# Substitutions in a nanobody designed against YloU

The target was the alkaline shock family protein YloU from Pseudonocardia, possibly a single domain of it. The modelled binding site spanned two helical stretches, rich in alanine and glycine, and their adjoining loops. All structures and outcomes were computed, so statements about binding are predictions unsupported by affinity measurements.

Target sequence: MPDVPDRAADVAAAVLAHPDIARLDGGPFGTVASYRPGRRRLLGVRIGAGDEPVELAVVVRLGTPLPQLAEELGAVVRGVLGPVPVEVTFSDVVSAPGPAAARPGGDRPDP

Starting nanobody: QVQLQESGGGLVQPGGSLRLSCAASGDVANIYLLGWYRQSPGKQRELVATINKYGDKSHVYSVKGRFTISRENAKNAWYLQMNSLKPEDTGVYYCHAVLELGATSWGQGTQVTVSS

A model of the two together, with the target as the first chain:
Amino acid sequence: MPDVPDRAADVAAAVLAHPDIARLDGGPFGTVASYRPGRRRLLGVRIGAGDEPVELAVVVRLGTPLPQLAEELGAVVRGVLGPVPVEVTFSDVVSAPGPAAARPGGDRPDP
Amino acid sequence: QVQLQESGGGLVQPGGSLRLSCAASGDVANIYLLGWYRQSPGKQRELVATINKYGDKSHVYSVKGRFTISRENAKNAWYLQMNSLKPEDTGVYYCHAVLELGATSWGQGTQVTVSS
Repeated sequence: MPDVPDRAADVAAAVLAHPDIARLDGGPFGTVASYRPGRRRLLGVRIGAGDEPVELAVVVRLGTPLPQLAEELGAVVRGVLGPVPVEVTFSDVVSAPGPAAARPGGDRPDP
Repeated sequence: QVQLQESGGGLVQPGGSLRLSCAASGDVANIYLLGWYRQSPGKQRELVATINKYGDKSHVYSVKGRFTISRENAKNAWYLQMNSLKPEDTGVYYCHAVLELGATSWGQGTQVTVSS
């Protein structure tokens, strides 16, 4: 039973594969999560009952306008699950990696 | 494990058309989502369109009505038909596969240049 694929994990993997996504989180109230028996809570994806939207909570890299990124993430989720409404919460914005080789003192780690 | 190879890029005038292909090899039955992304100079890689293994498609607004993602059922190939091309469509186009259990794979990219 532990190796059965689950849809929330597939959504999370697809969302994390998007290059503008730094990580998933639980949202400002910790409520965007999926619960799995005997295993860890999966943050950042909640697949609601019936006609409820799929909820995402993400930390994103600065660069892409957020309305455009919400559209892209909706397309990712619908690619995994089929036609569903999607709501995206942007929990934080972090620095994008700078353009290549901009600064001599720039061995900065990701923020 | 999946390997992806894009082809079909090139130089085209505004208003022209191109058809990109993404050929997959390896564990292709495990691909449940394929996307096309593009990267213009000085920008981050952005999603263009997705298609799942059931044929459900989604396109971002900037390409809706001009680009169509598709899959050839008899082959391990996906396509992006690009019509009414504009200079802002210039960039490197990548196919990207998401497999079951979370593994992902990127192709090497194919250059599309739209200029007079």

Numbering is sequential along each chain and follows no antibody scheme. In the starting model, the nanobody's CDRs met the target helices around D10–A17 and A75–G79, while its framework met target H18, P19, Q68, E71 and E72. Each mutant carried one nanobody substitution and was compared with the parent, the best design up to that point.

## 1. L99→R

L99, in CDR3, had no stable contact with the target. The L99→R mutant was predicted to bind better and became the parent. Arginine made no stable contact either. Elsewhere, nanobody Q44 gained packing against target G63 and hydrogen bonds to T64, while nanobody R45 and V98 lost contact with target P19 and A14, respectively. Any benefit was probably indirect.

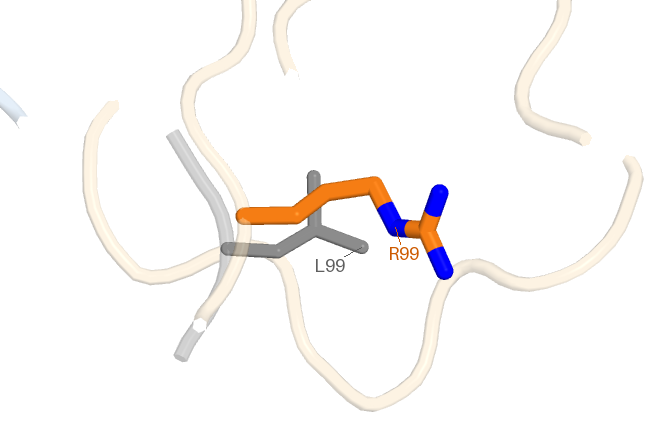
L99→R, with no target residue near enough to draw; in close-ups the old side chain is gray, the new one orange and target residues blue. Throughout, dashed lines are the polar contacts of just the one model drawn; the description keeps to bonds found in a majority of the models.

## 2. T104→W

T104, in CDR3, rested against target A17. The predicted effect of T104→W was strongly negative, and the parent was kept. No reliable binding arrangement emerged, possibly because the large indole ring could not fit beside the helix.

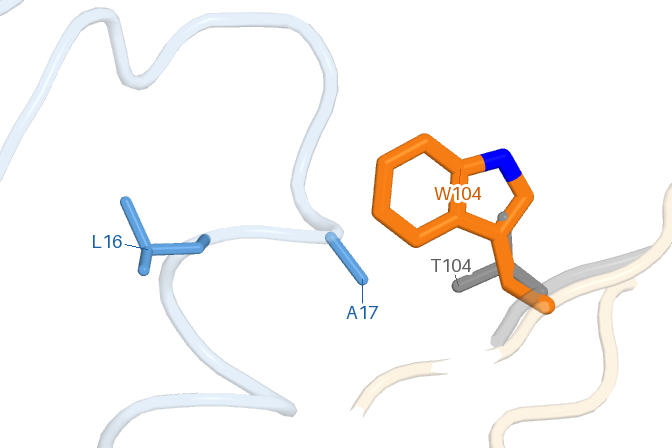
T104→W, overlaid on the parent's pose, with target L16 and A17.

## 3. N52→D

N52, in CDR2, packed against target G79 and hydrogen-bonded to its backbone. N52→D was computed to be highly unfavorable and was discarded. The complex could not be modelled with confidence. Aspartate resembles asparagine in shape but lacks its donor amide, and its charge would likely be repelled by carbonyls at the helix end.

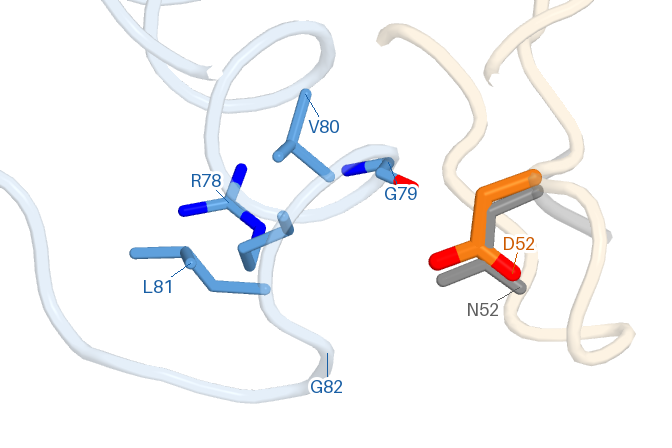
N52→D, overlaid on the parent's pose, with target R78 through G82.

## 4. L33→F

L33, in CDR1, lay against target G79 and V80. With L33→F, predicted binding was essentially unchanged, so leucine stayed. The ring kept both contacts and also reached target A14 and V76, but nanobody Q44 lost its hold on target G63 and T64. The patch apparently tolerated a larger hydrophobic group without a net gain.

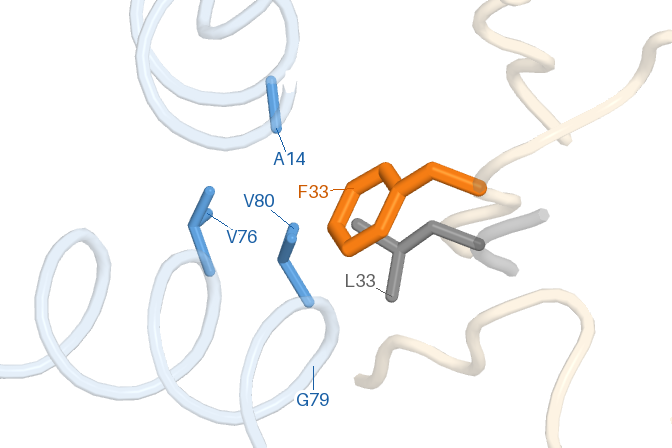
L33→F with target A14, V76, G79 and V80.

## 5. Y32→I

Y32, in CDR1, packed against target D10 and hydrogen-bonded to its backbone. The Y32→I mutant was predicted to bind much better and replaced the parent. Isoleucine retained the packing without the hydrogen bond. Nanobody L33 gained contact with target V76, although Q44 lost its hydrogen bonds to target T64. The smaller side chain may have let CDR1 settle more closely against the helices.

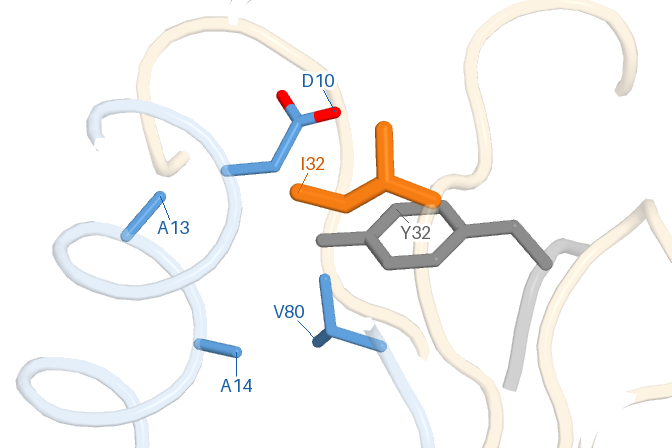
Y32→I with target D10, A13, A14 and V80.

## 6. D56→E

D56, in CDR2, touched G82 in a target loop. D56→E had a negative predicted effect and was not retained. Glutamate kept that contact and added a hydrogen bond to the G82 backbone, but nanobody L33 lost target V76. The longer side chain may have disturbed neighboring packing by more than the new bond repaid.

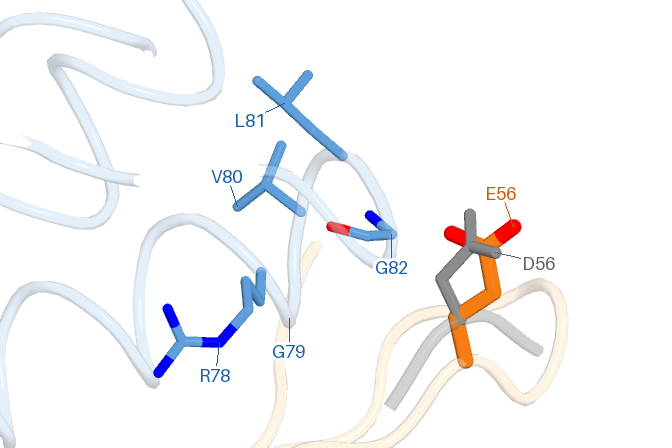
D56→E with target R78 through G82.

## 7. N52→L

In the current parent, N52 packed against target G79 and hydrogen-bonded to the backbone of both G79 and V80. N52→L was predicted to bind far worse, and asparagine remained. No dependable pose was found. Leucine, like aspartate, cannot donate a side-chain hydrogen bond, which suggested that the amide mattered more than size alone.

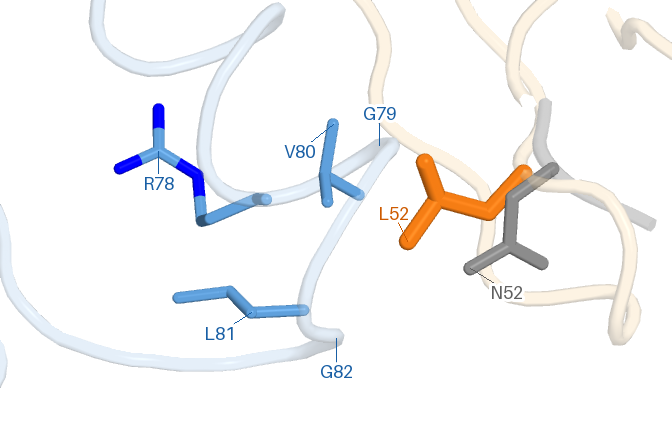
N52→L, overlaid on the parent's pose, with target R78 through G82.

## 8. I51→P

I51, in CDR2, only grazed target G79. I51→P was computed to be very unfavorable and was dropped. The nanobody adopted a different pose, in which proline had no persistent target contact. Proline restricts the backbone and removes its NH group, so it may have distorted the strand that positions T50 and N52.

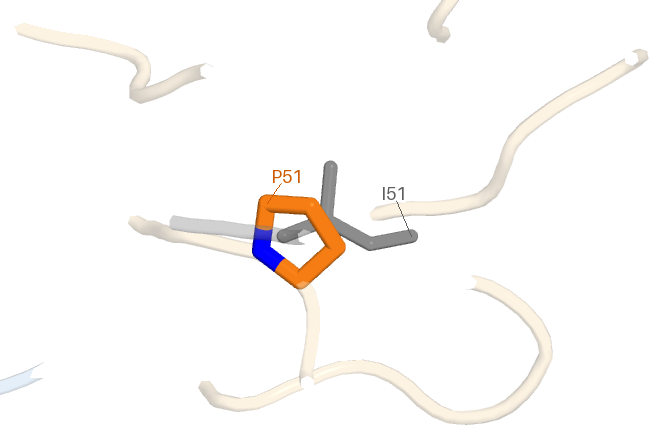
I51→P, with the parent overlaid on the mutant's pose and no target residue near enough to draw.

## 9. V98→L

V98, in CDR3, sat against target A13, A14 and A17. The V98→L mutant was predicted to bind much worse and was set aside. Leucine kept only A13 and A14. Nanobody L33, D56 and T104 lost target V80, G82 and A17, respectively, although Q44 gained a hydrogen bond to target D20. The alanine surface probably left little room for an extra carbon.

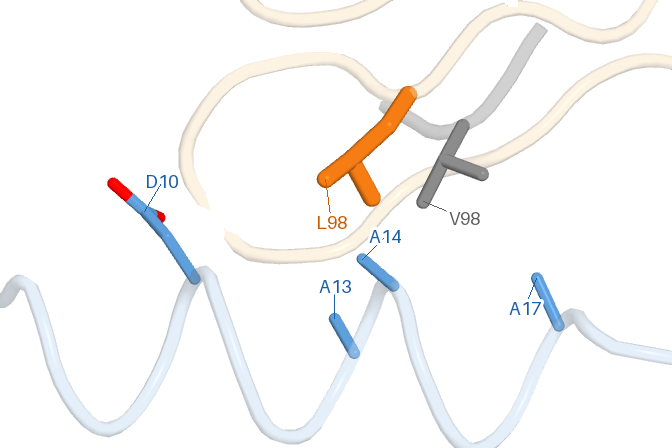
V98→L with target D10, A13, A14 and A17.

## 10. L33→K

L33 now packed against target V76, G79 and V80. For L33→K, the predicted effect was strongly negative, leaving the parent in place. The mutant yielded no confident complex. A patch that accepted leucine and phenylalanine presumably offered nothing to compensate for burying a charge.

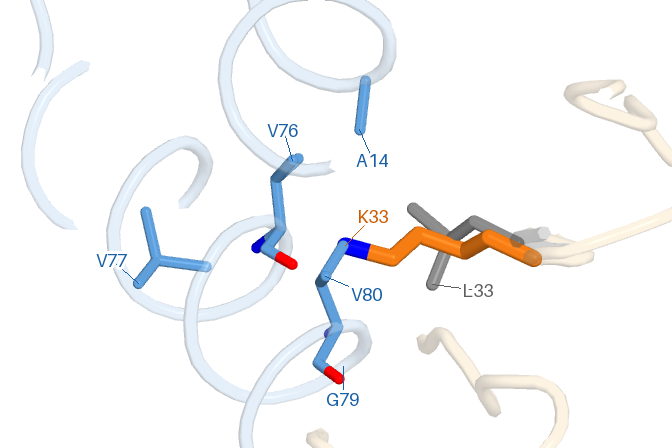
L33→K, overlaid on the parent's pose, with target A14, V76, V77, G79 and V80.

## 11. S58→D

S58, in CDR2, contacted target A75. S58→D was computed to be favorable, and this mutant became the parent. Aspartate preserved the A75 contact and added packing and a salt bridge with target R78. Pairing a short acidic side chain with that arginine was the likely source of the gain.

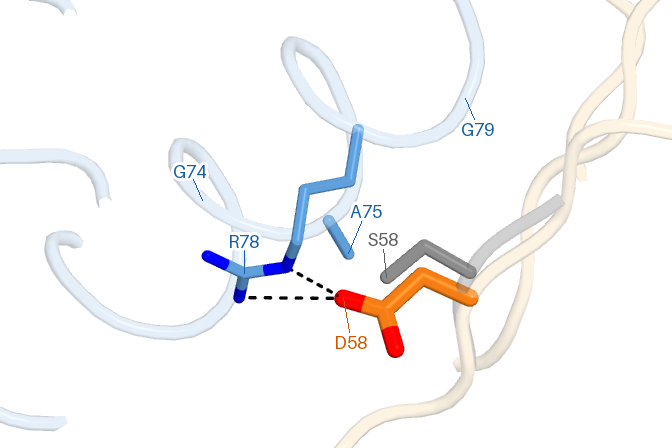
S58→D with target G74, A75, R78 and G79.

## 12. A103→D

Nanobody A103, in CDR3, made no lasting target contact. The predicted effect of A103→D was about neutral, and alanine was kept. Aspartate likewise found no steady partner, which probably explained why its charge mattered so little.

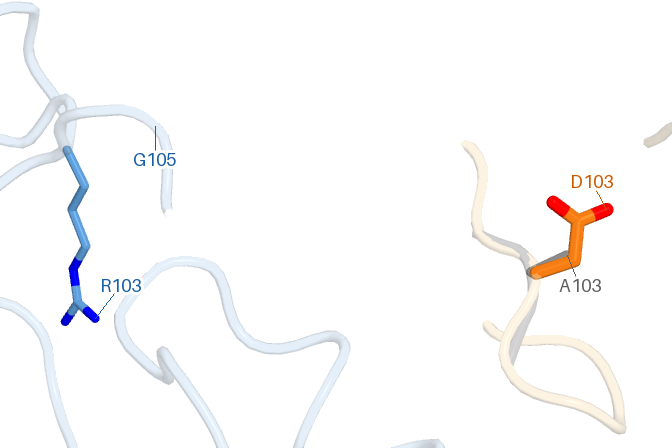
Nanobody A103→D with target R103 and G105.

## 13. T50→I

T50, in CDR2, packed against target A75 and hydrogen-bonded to its backbone. T50→I was predicted to bind far worse and was rejected. Isoleucine touched target A75 and V76 but could not form the hydrogen bond, while nanobody L33 lost target V76 and V98 lost target A14. Both the missing hydroxyl and the added bulk may have contributed.

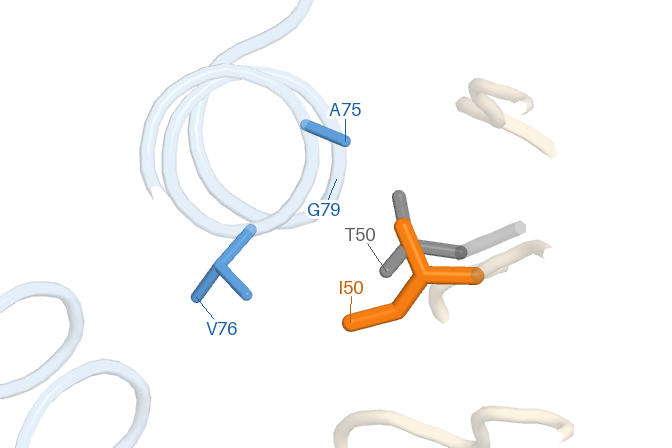
T50→I with target A75, V76 and G79.

## 14. A103→Q

Nanobody A103 still had no regular partner on the target. A103→Q left predicted binding about the same, and the parent stood. Glutamine, like aspartate, formed no stable contact, suggesting that this position lay outside the working interface.

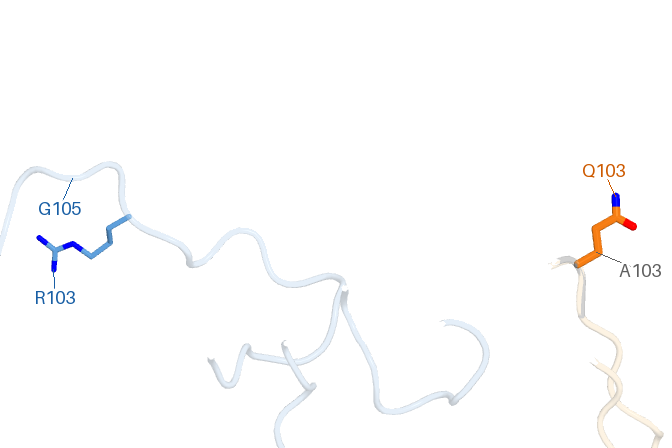
Nanobody A103→Q with target R103 and G105.

## 15. D58→Y

D58 touched target A75 and R78, forming a salt bridge with the latter. D58→Y was computed to be highly unfavorable, so aspartate was retained. Tyrosine packed against target E72 and A75 in a shifted pose. Nanobody L47 gained target H18, and the backbones of L101 and G102 bonded to target D10, but L33 lost target V76 and V80, and Y37 lost target H18. Since serine had been tolerated without a salt bridge, the ring's bulk probably added to the cost of losing the charge.

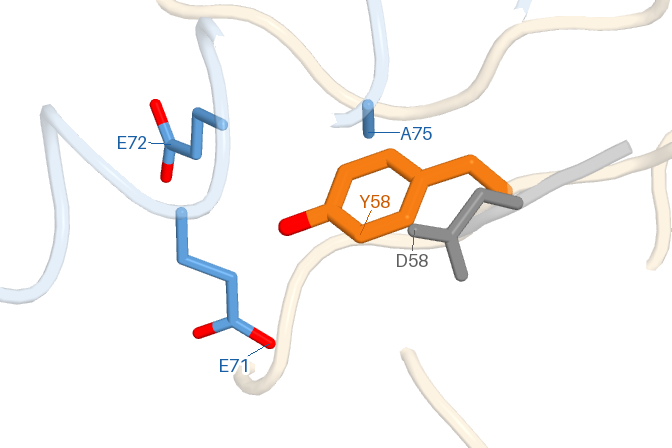
D58→Y, with the parent overlaid on the mutant's pose, alongside target E71, E72 and A75.

## 16. V98→I

V98 bridged target A13, A14 and A17. The predicted effect of V98→I was strongly negative, and valine stayed. Isoleucine missed A13, and nanobody T104 again lost target A17. As isoleucine shares valine's branching, this result and that of leucine pointed to a size limit.

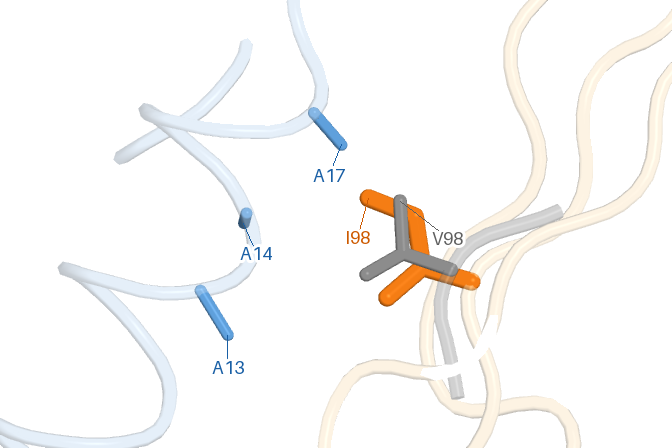
V98→I with target A13, A14 and A17.

## 17. D56→Q

D56 remained packed against target G82. The D56→Q mutant was predicted to bind much worse and was not carried forward. Glutamine merely brushed target G82 and P83, while nanobody L33 and N52 lost their packing and hydrogen bond, respectively, with target V80. Both longer replacements had fared poorly, suggesting a need for a short side chain; the contacts did not explain any role for charge.

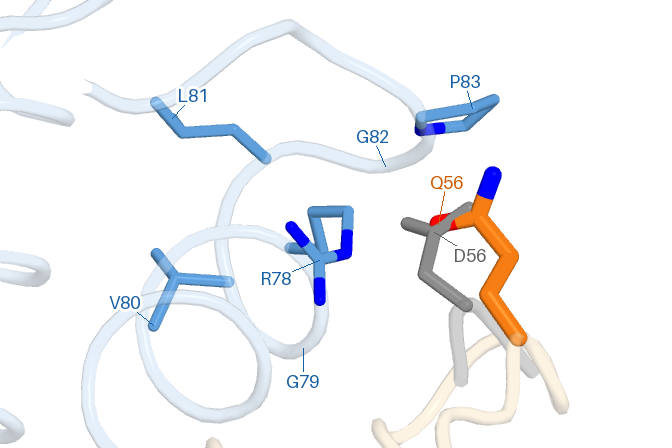
D56→Q with target R78 through P83.

## 18. T104→V

T104 lay against target A17. T104→V was computed to be roughly neutral, and threonine was kept. Valine preserved the contact, and nanobody H96 gained a hydrogen bond to the A17 backbone. Set beside tryptophan, this suggested that compact shape mattered here more than the hydroxyl.

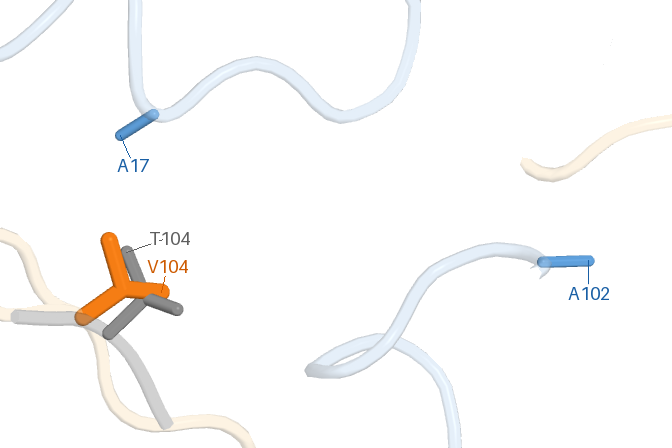
T104→V with target A17 and A102.

## What the predictions favor

The best design combined L99→R, Y32→I and S58→D. It had a confidently modelled interface and was predicted to bind far better than the starting nanobody.

Final nanobody: QVQLQESGGGLVQPGGSLRLSCAASGDVANIILLGWYRQSPGKQRELVATINKYGDKDHVYSVKGRFTISRENAKNAWYLQMNSLKPEDTGVYYCHAVRELGATSWGQGTQVTVSS

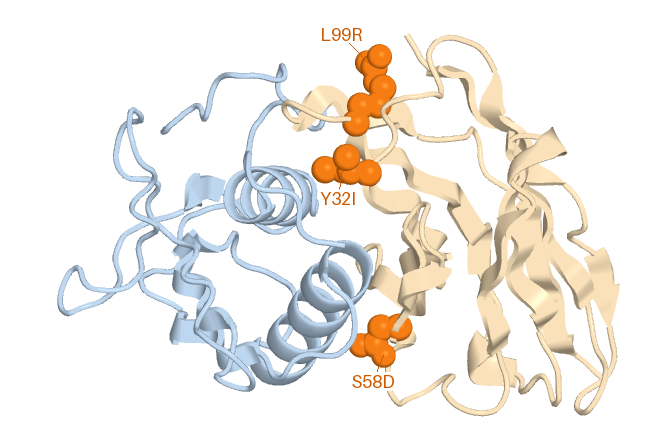
The final complex, with the target pale blue, the nanobody pale orange and side chains differing from the start as orange spheres.

Against the target's D10–A17 helix, the predictions favored compact nanobody side chains: isoleucine at 32, valine at 98, and threonine or valine at 104. The target's V76–V80 patch called for a hydrophobic residue at 33, either leucine or phenylalanine. In CDR2, they favored the hydrogen-bond donors T50 and N52 facing the target backbone, a short D56 beside target G82, and D58 paired with target R78.

Nanobody R99 was favored without a direct contact, and position 103 was indifferent to the replacements tried. Framework residues Y37, Q44, E46, L47, V60, Y61 and W106 also contacted the target, but their preferences were untested. The predictions argued against added bulk at 56 and 98, large aromatics at 58 and 104, lysine at 33, proline at 51, and removal of the donor groups at 50 and 52.